How do you hold on to a protein surface where greasy side chains lie interspersed with polar and charged ones? A binder has to cover the former without depriving the latter of water or a hydrogen-bonding partner. That was the problem posed by this site, a stretch of helices and loops on a bacterial transferase hexapeptide repeat protein from the Terrabacteria group.

The target sequence, possibly a single domain of the protein: MKKTEMTIQNLYDLTHTMAARYLSGFTYPWEALAGLEEFLKELGNTLPEEEFEKRGENIWIHKEAKVAPTAFLNGPLIVCRGAEIRHCAFVRGSALVGEGAVVGNSTELKNVILFDKVQVPHYNYVGDSILGYKSHMGAGSITSNVKSDKLLVKIHAEDGEIETGRKKSEPC

The starting design, a 68-residue minibinder: GMEVRVGGYNVVVREIEKNRFELLIYDRRYPYTAVIVFQIDVPPEDAADPRRLRRVAKRAARRKLRQR

Computed backbone of the complex, before any changes:
């Protein structure tokens, strides 16, 4: 897939994220990362108290989410319905954790959008990335672009492929 | 941007390139995740007229909702 075809509409199913309206305002996913912090604060402040618990400054956790007491959380952070933050996970900040997504043992997040049901279950680092619906990272995997002069964006989708021609970035 | 109501749904209408629009349909009972997202190409005369665009968007949304 040519870089010009790596549009948000081509890469993602926007019916599986609370970020759909935000992402829809951009052509390419890496364009969305710079505004992520402010977007999460704005979105979080619209969330209903009957569904989301606010934990300190700019951390919103759905009441049906599960967060291990040993996880270390920095905001802005939104943890959606049914999501799970497991033992020793570290959220450095600016993260949207989609419905039913799993942030597993000792996984670190920085400046990310995780679509619904994304699994980053074991010793992962996910930074400056947007991971699409049902993406899965193997144990010990680290997201990085082989080379990016502008953005550090790792893109994974449920169907697993950046189409032909993009061997340097690994889908899950 | 333009928002229209279709029954129990709210439809967000965004122009993503000239005369091409992305429609995001939200269930008003759970307005955090869009239930349908799709694109339409709109004739220039309809795209330029907010009243016509609103009507086109409602019709397109109704059609998609019936197909669910």
């Amino acid at each position: 897939m040519k870089k010009t075809e790596m549009t948000i509409q081509n890469l993602y199913d926007l019916t599986h994220t609370m970020a759909a309206r935000y992402l829809s305002g951009f052509t390419y996913p890496w364009e969305a990362l710079a505004g992520l912090e402010e977007f999460l604060k704005e979105l979080g402040n619209t969330l209903p108290e009957e569904e989301f618990e606010k934990r300190g400054e700019n951390i919103w956790i759905h009441k049906e989410a599960k967060v291990a007491p040993t996880a270390f959380l920095n905001g802005p952070l939104i943890v959606c319905r049914g999501a799970e933050i497991r033992h020793c996970a570290f959220v450095r900040g600016s993260a949207l954790v989609g419905e039913g997504a799993v942030v597993g043992n000792s996984t670190e997040l920085k400046n990310v959008i995780l679509f619904d049901k994304v699994q980053v279950p074991h010793y992962n680092y996910v930074g400056d990335s947007i991971l699409g619906y049902k993406s899965h990272m193997g144990a010990g995997s680290i997201t990085s672009n082989v080379k990016s002069d502008k953005l550090l964006v790792k893109i994974h989708a449920e169907d697993g492929e950046i189409e032909t021609g993009r061997k340097k970035s690994e889908p899950c | 941007g333009m928002e229209v109501r279709v029954g129990g749904y709210n439809v967000v209408v965004r122009e993503i390139e000239k005369n091409r629009f992305e429609l995001l349909i939200y269930d008003r009972r759970y307005p955090y995740t869009a239930v349908i997202v799709f694109q339409i190409d709109v004739p220039p005369e309809d795209a330029a007229d907010p009243r016509r665009l609103r009507r086109v968007a409602k019709r397109a949304a109704r059609r998609k909702l019936r197909q669910r």

Every structure and outcome here was predicted by a model, and none was tested at the bench. Each mutant was built on the best design so far, the incumbent, and its mutations were kept only if it took the incumbent's place. Mutations always refer to the binder.

## Mutant 1: L24I and V37T

We began on the binder's strands, where Leu24 rested against the target's Ala20 and Ser24, and Val37 against its Leu14 and Thr15. Our calculations indicated that L24I with V37T strongly disfavored complex formation. No reliable pose emerged. Isoleucine moves a branch toward the backbone and threonine trades a methyl for a hydroxyl, so either might have spoiled a close fit.

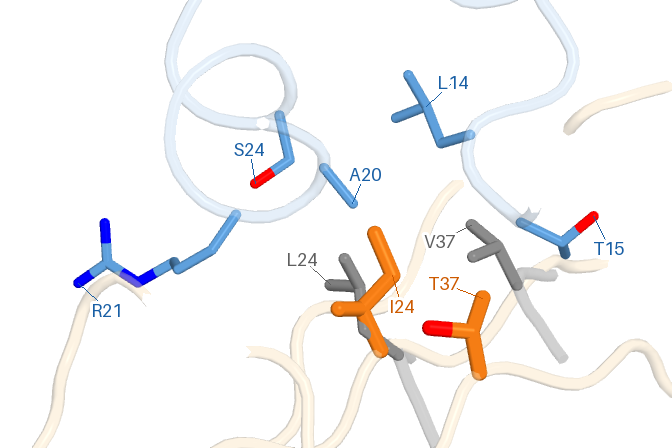
L24I and V37T near Leu14, Thr15, Ala20 and Ser24, with old side chains gray, new ones orange and target residues blue. In every panel, a dashed line is a polar contact in that particular model; the text goes by what most predictions agree on, which may be fewer bonds.

## Mutant 2: Y32F

Tyr32, in a binder loop, lay against the target's Met18, Leu47 and Pro48. When introduced into this binder, Y32F severely impaired predicted binding. The model could no longer place the binder with confidence. Only a hydroxyl had gone, which suggested that this group mattered despite its greasy neighbors, although the starting contacts did not show why.

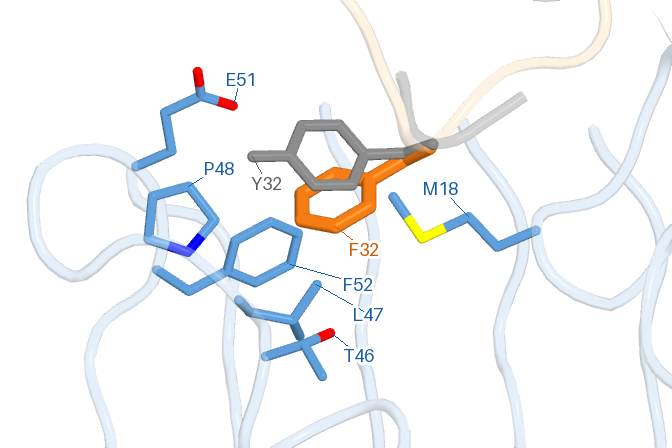
Y32F laid onto the earlier pose, near the target's Met18, Thr46, Leu47 and Pro48.

## Mutant 3: E22Q

On the binder's third strand, Glu22 leaned on the target's Gln9 and hydrogen-bonded to both Gln9 and Ser24. The predicted binding verdict for E22Q was steady, so the incumbent stayed. Gln22 only grazed the target, while the binder's Arg14 reached the target's Gly25 and the backbone of Ser24. Perhaps those gains compensated, or the glutamate's bonds had been worth little.

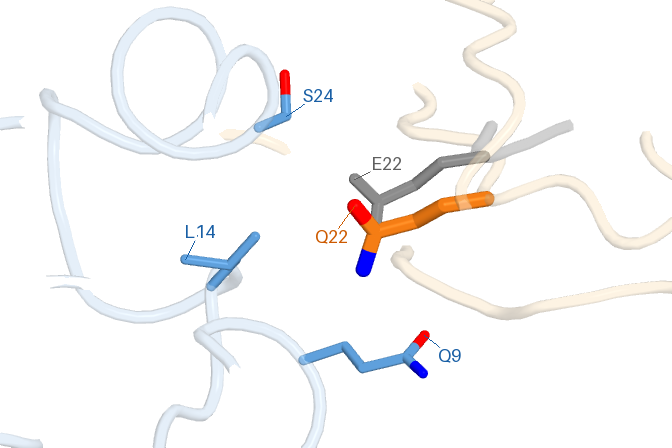
E22Q beside the target's Gln9, Leu14 and Ser24.

## Mutant 4: Y30F and Y32L

Next came both loop tyrosines: Tyr30, hydrogen-bonded to the target's Glu99, and Tyr32, on its Met18, Leu47 and Pro48. Y30F with Y32L went down as a large computed regression from the incumbent. There was no dependable pose to inspect. Given Y32F, losing Tyr32 could have been enough, though Y30F may have added to the damage.

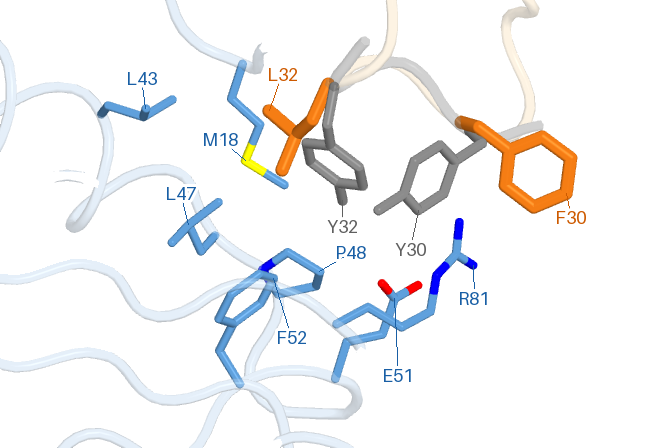
Y30F and Y32L laid onto the earlier pose, near the target's Met18, Leu43, Leu47 and Pro48.

## Mutant 5: Y26W and V37Q

The binder's Tyr26 just brushed the target's Ala20 and Arg21, while Val37 sat on Leu14 and Thr15. The calculations indicated that Y26W with V37Q heavily disfavored the complex. The binder found no convincing position. A long polar amide seemed a poor partner for a leucine, but the larger ring could not be excluded on this evidence.

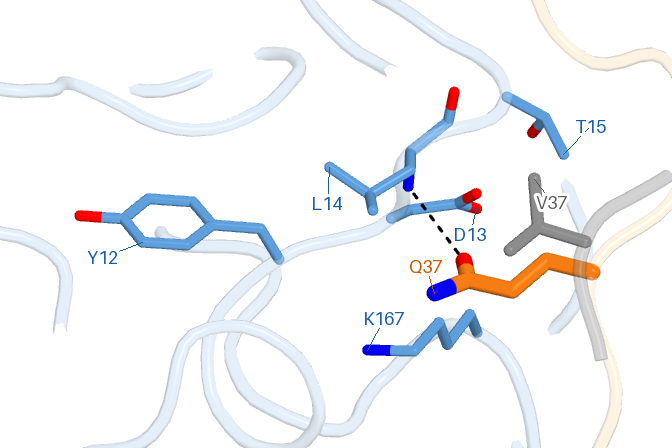
V37Q near the target's Asp13, Leu14 and Thr15.

## Mutant 6: E22L and L24E

Here an acid and a leucine traded places. Glu22 had bonded to the target's Gln9 and Ser24, and Leu24 had covered Ala20 and Ser24. In this binder, E22L with L24E impaired modelled binding. Glu24 made a hydrogen bond to the target's Ser24, Leu22 scarcely reached Gln9, and the binder's Tyr26 settled onto Ala20 and Arg21. The new contacts apparently did not repay the loss of the old ones.

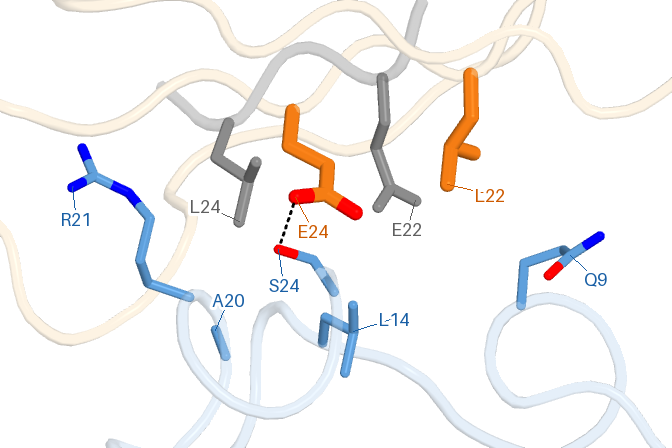
E22L and L24E facing the target's Gln9, Ala20 and Ser24.

## Mutant 7: V35E

Val35, on the binder's fourth strand, made only glancing contact with the target's Thr15. For V35E, the computed verdict was that binding worsened. No trustworthy pose remained. So marginal a contact hardly explained this; glutamate favors strands less than valine does and may have unsettled the binder itself.

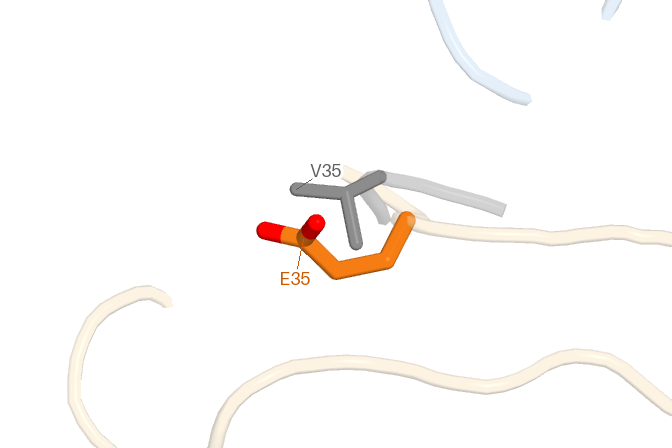
V35E, with no target residue close enough to be drawn.

## Mutant 8: Y26W and A34P

The binder's Tyr26 skimmed the target's Ala20 and Arg21, and Ala34, in the loop, skimmed Thr15. Y26W with A34P entered as a predicted improvement and became the incumbent.

Trp26 now pressed on Ala20 and Arg21, and Pro34 on Leu14 and Ala20. The binder's Tyr32 gained the target's Leu43 and Arg14 bonded to the target's backbone, although Glu22 let go of Gln9 and Leu24 of Ala20. Both new side chains plausibly filled empty space, and proline may have stiffened the loop, but their shares could not be separated. Since tryptophan could be accommodated, V37Q became the likelier culprit in mutant 5.

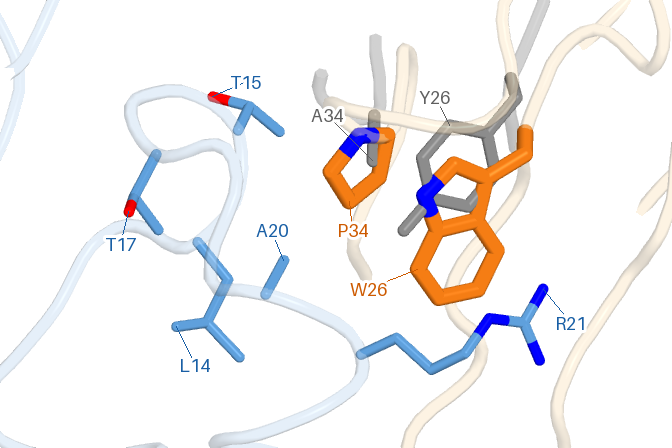
Y26W and A34P beside the target's Leu14, Thr15, Ala20 and Arg21.

## Mutant 9: R14A and Y32W

The binder's Arg14 now bonded to the target's backbone at Ser24 and Phe26. Tyr32 nestled among the target's Met18, Leu43, Leu47 and Pro48 and bonded to the backbone of Thr46. Our calculations indicated that R14A with Y32W greatly disfavored association. The pose became uncertain. Alanine could not replace arginine's bonds, and tryptophan may have been the wrong shape for the tyrosine's niche.

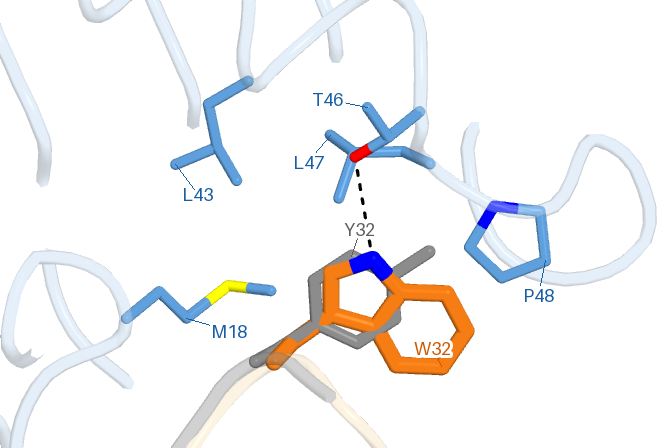
Y32W among the target's Met18, Leu43, Thr46, Leu47 and Pro48.

## Mutant 10: L24E

In this incumbent, the binder's Leu24 lay on the target's Leu14 and Ser24. Introduced alone, L24E sharply impaired predicted binding. No credible complex formed. The likely cost was pushing a carboxylate against a nonpolar surface, away from water, which may also have hurt mutant 6.

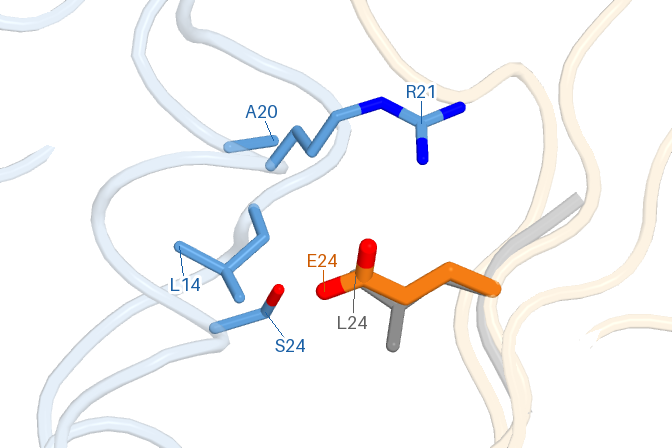
L24E laid onto the earlier pose, near the target's Leu14, Ala20, Arg21 and Ser24.

## Mutant 11: Y32N

We returned to the binder's Tyr32, with its hydrophobic neighbors and its bond to the target's Thr46 backbone. The modelled verdict on Y32N was much worse binding. The binder had no assured placement. Asparagine can form hydrogen bonds, but it was probably too short and polar to fill the ring's space.

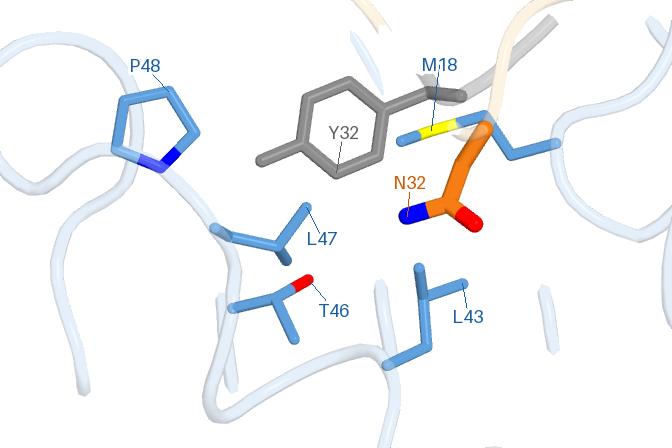
Y32N laid onto the earlier pose, near the target's Met18, Leu43, Thr46 and Leu47.

## Mutant 12: Y32K

Lysine offered a longer chain in place of the same tyrosine, between the target's Met18, Leu43, Leu47 and Pro48. Y32K registered as a steep predicted regression from the incumbent. Again the model settled on no firm pose. Reach and a hydrogen-bond donor were apparently insufficient without the flat ring, and a charge would be costly among those neighbors.

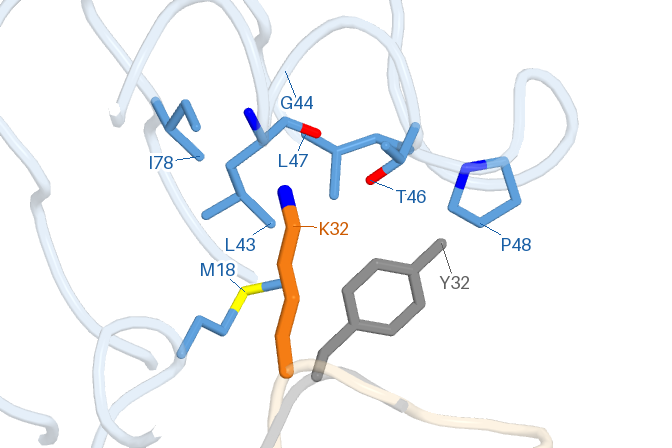
Y32K laid onto the earlier pose, near the target's Met18, Leu43, Leu47 and Pro48.

## Mutant 13: N10D and E22V

Asn10, on the binder's second strand, had no lasting target contact, and Glu22 by now only grazed the target's Gln9. The calculations indicated that N10D with E22V favored complex formation, and this became the incumbent.

Val22 sat against Gln9, while Asp10 stayed out of contact. The binder's Leu24 regained the target's Ala20 and Tyr32 bonded to Glu51, though Arg14 lost its backbone bonds and Trp26 left Ala20. Valine suits a strand and may have seated this edge better, but an indirect effect of Asp10 remained possible.

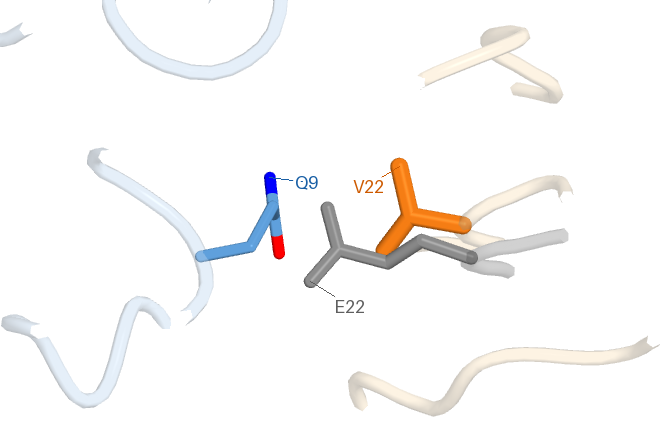
E22V beside the target's Gln9.

## Mutant 14: R14M and Y30F

The binder's Arg14 was now only brushing the target's Arg21, Ser24 and Gly25, and Tyr30 had no persistent partner. When introduced together, R14M and Y30F badly impaired computed binding. Met14 lay on Ser24, and Phe30 still had no partner. Among other shifts, the binder's Ile16 and Val22 lost the target's Gln9, and Leu24 lost Leu14. That edge may have loosened, but the contacts did not reveal which mutation was responsible.

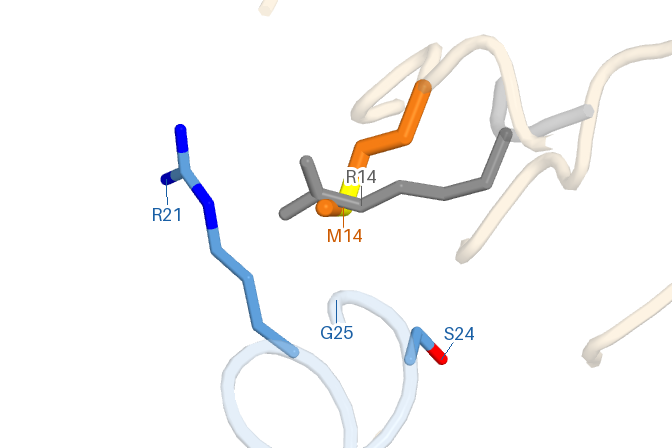
R14M near the target's Arg21, Ser24 and Gly25.

## Mutant 15: W26F

The binder's Trp26 rested on the target's Arg21. For W26F, the predicted verdict was improved binding, making it the new incumbent.

Phe26 kept the Arg21 contact, so the revealing changes lay elsewhere. The binder's Tyr32 left the target's Glu51 and recovered Leu43, Leu47 and the bond to the Thr46 backbone, while Leu24 gave up Leu14. A smaller ring may have covered the arginine's flat, extended side chain adequately while letting the loop sit deeper.

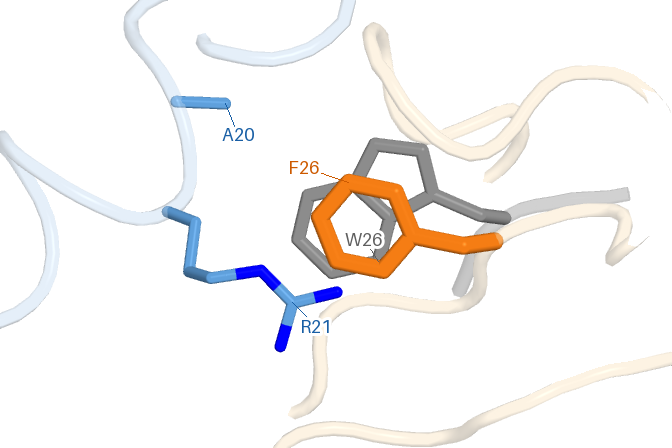
W26F beside the target's Ala20 and Arg21.

## Mutant 16: F26D and I36T

Phe26 of the binder covered the target's Arg21, and Ile36 lightly touched Thr15. F26D with I36T went down as a major computed regression. No reliable pose survived. You might expect aspartate to pair with arginine, but any such attraction apparently failed to offset losing the ring, making the fourth strand more polar, or both.

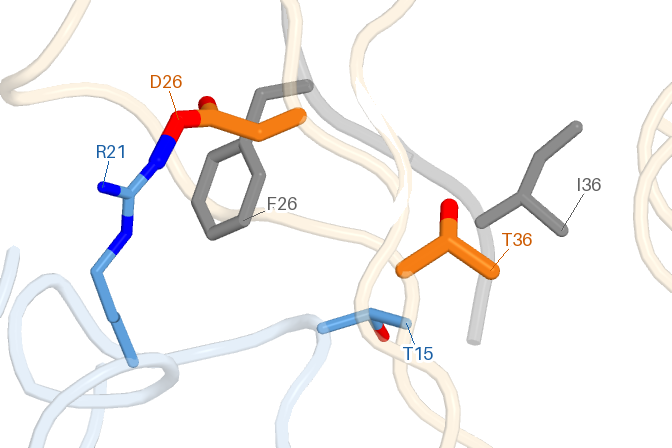
F26D and I36T near the target's Arg21 and Thr15.

## Mutant 17: Y32N and P34L

In the binder's loop, Tyr32 occupied its niche by the target's Met18 and Leu47, and Pro34 lay across Leu14, Thr15 and Ala20. Our calculations indicated that Y32N with P34L strongly disfavored the complex. The binder's position became doubtful. Y32N had already been that damaging alone, so we learned little about leucine at position 34.

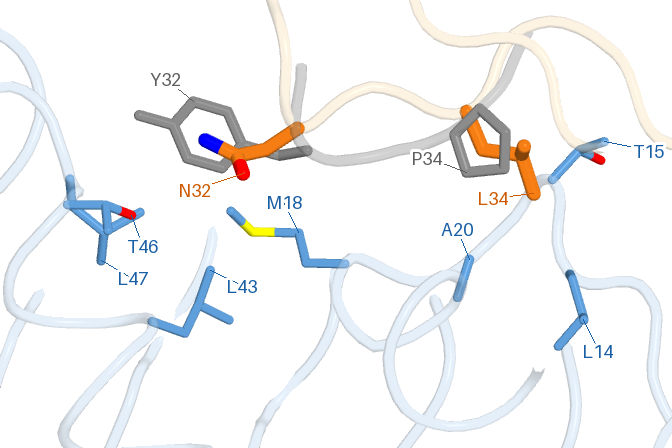
Y32N and P34L laid onto the earlier pose, near the target's Leu14, Met18, Ala20 and Leu47.

## Mutant 18: I36F

The binder's Ile36 sat at the fringe, just reaching the target's Thr15. In this binder, I36F had essentially no effect on predicted binding and was not kept. Phe36 made the same faint contact, and the binder's Arg14 came against the target's Ser24. The extra bulk presumably found nothing more to cover.

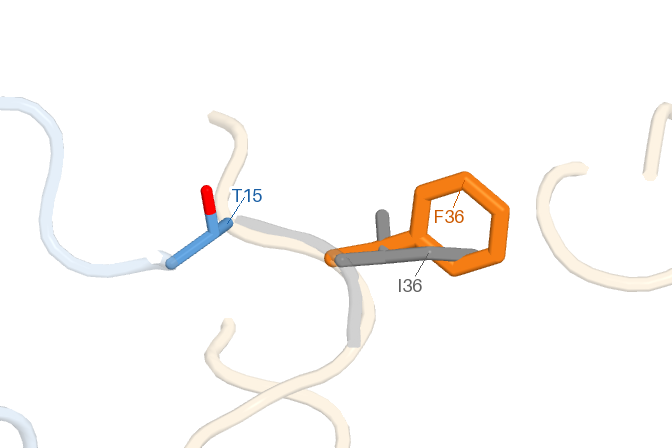
I36F beside the target's Thr15.

## Mutant 19: F26W and V35S

The binder's Phe26 lay on the target's Arg21, and Val35 grazed Thr15. The modelled verdict on F26W with V35S was worse binding. Both new residues kept those contacts, but the binder's Tyr32 moved back to the target's Glu51, losing Leu43, Leu47 and the Thr46 bond. This mirrored mutant 15 and supported a link between ring size and loop seating, though serine may also have weakened the strand.

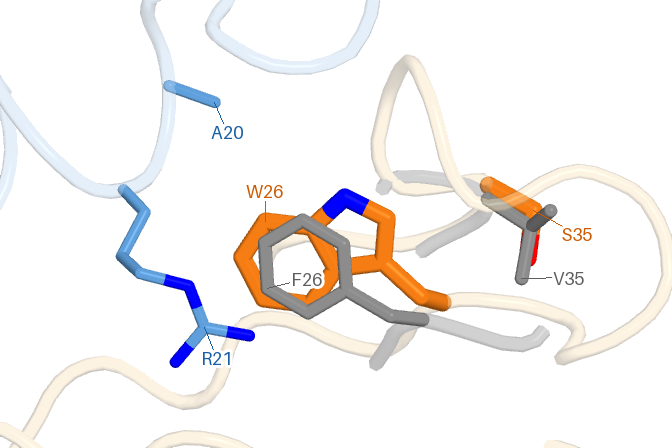
F26W and V35S, with the target's Ala20 and Arg21.

## What this target wanted

The best design was mutant 15, which carried N10D, E22V, Y26F and A34P. It had a confidently modelled interface and was predicted to bind far better than the start.

Its sequence: GMEVRVGGYDVVVREIEKNRFVLLIFDRRYPYTPVIVFQIDVPPEDAADPRRLRRVAKRAARRKLRQR

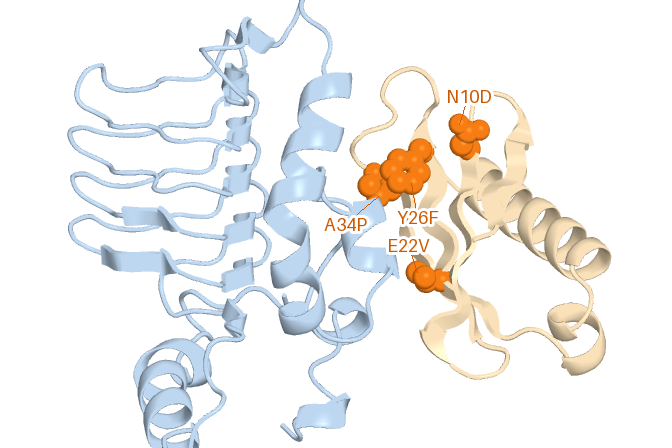
The final complex, with the target pale blue, the binder pale orange and side chains that differ from the start as orange spheres.

Above all, the predictions favored tyrosine at binder position 32, against the target's Met18, Leu43, Leu47 and Pro48 and bonded to the Thr46 backbone. Phenylalanine, asparagine and lysine each fared far worse alone, suggesting a need for both ring and hydroxyl. Beside it, the binder's Thr33 bonded to the target's Thr17 backbone, and Pro34 covered Leu14, Thr15 and Ala20.

Along the binder's strands, the predictions favored mostly nonpolar side chains of moderate size: Leu24 on the target's Ala20 and Ser24, Val37 on Leu14 and Thr15, and Ile16 and Val22 on Gln9. At position 26, phenylalanine was preferred to tryptophan over the target's Arg21. Polar support came from the binder's Glu3, in a salt bridge with Arg21, and Arg14, bonded to Ser24. The evidence for Pro34, Val22, Val37 and Arg14 came from paired mutations, and Glu3, Ile16 and Thr33 were never varied.

The calculations argued against replacing the binder's Tyr32, against glutamate at 24 or 35 and, less directly, against polar residues at 37 or aspartate at 26. They favored a binder that covered the greasy patches snugly and kept its charges at the rim.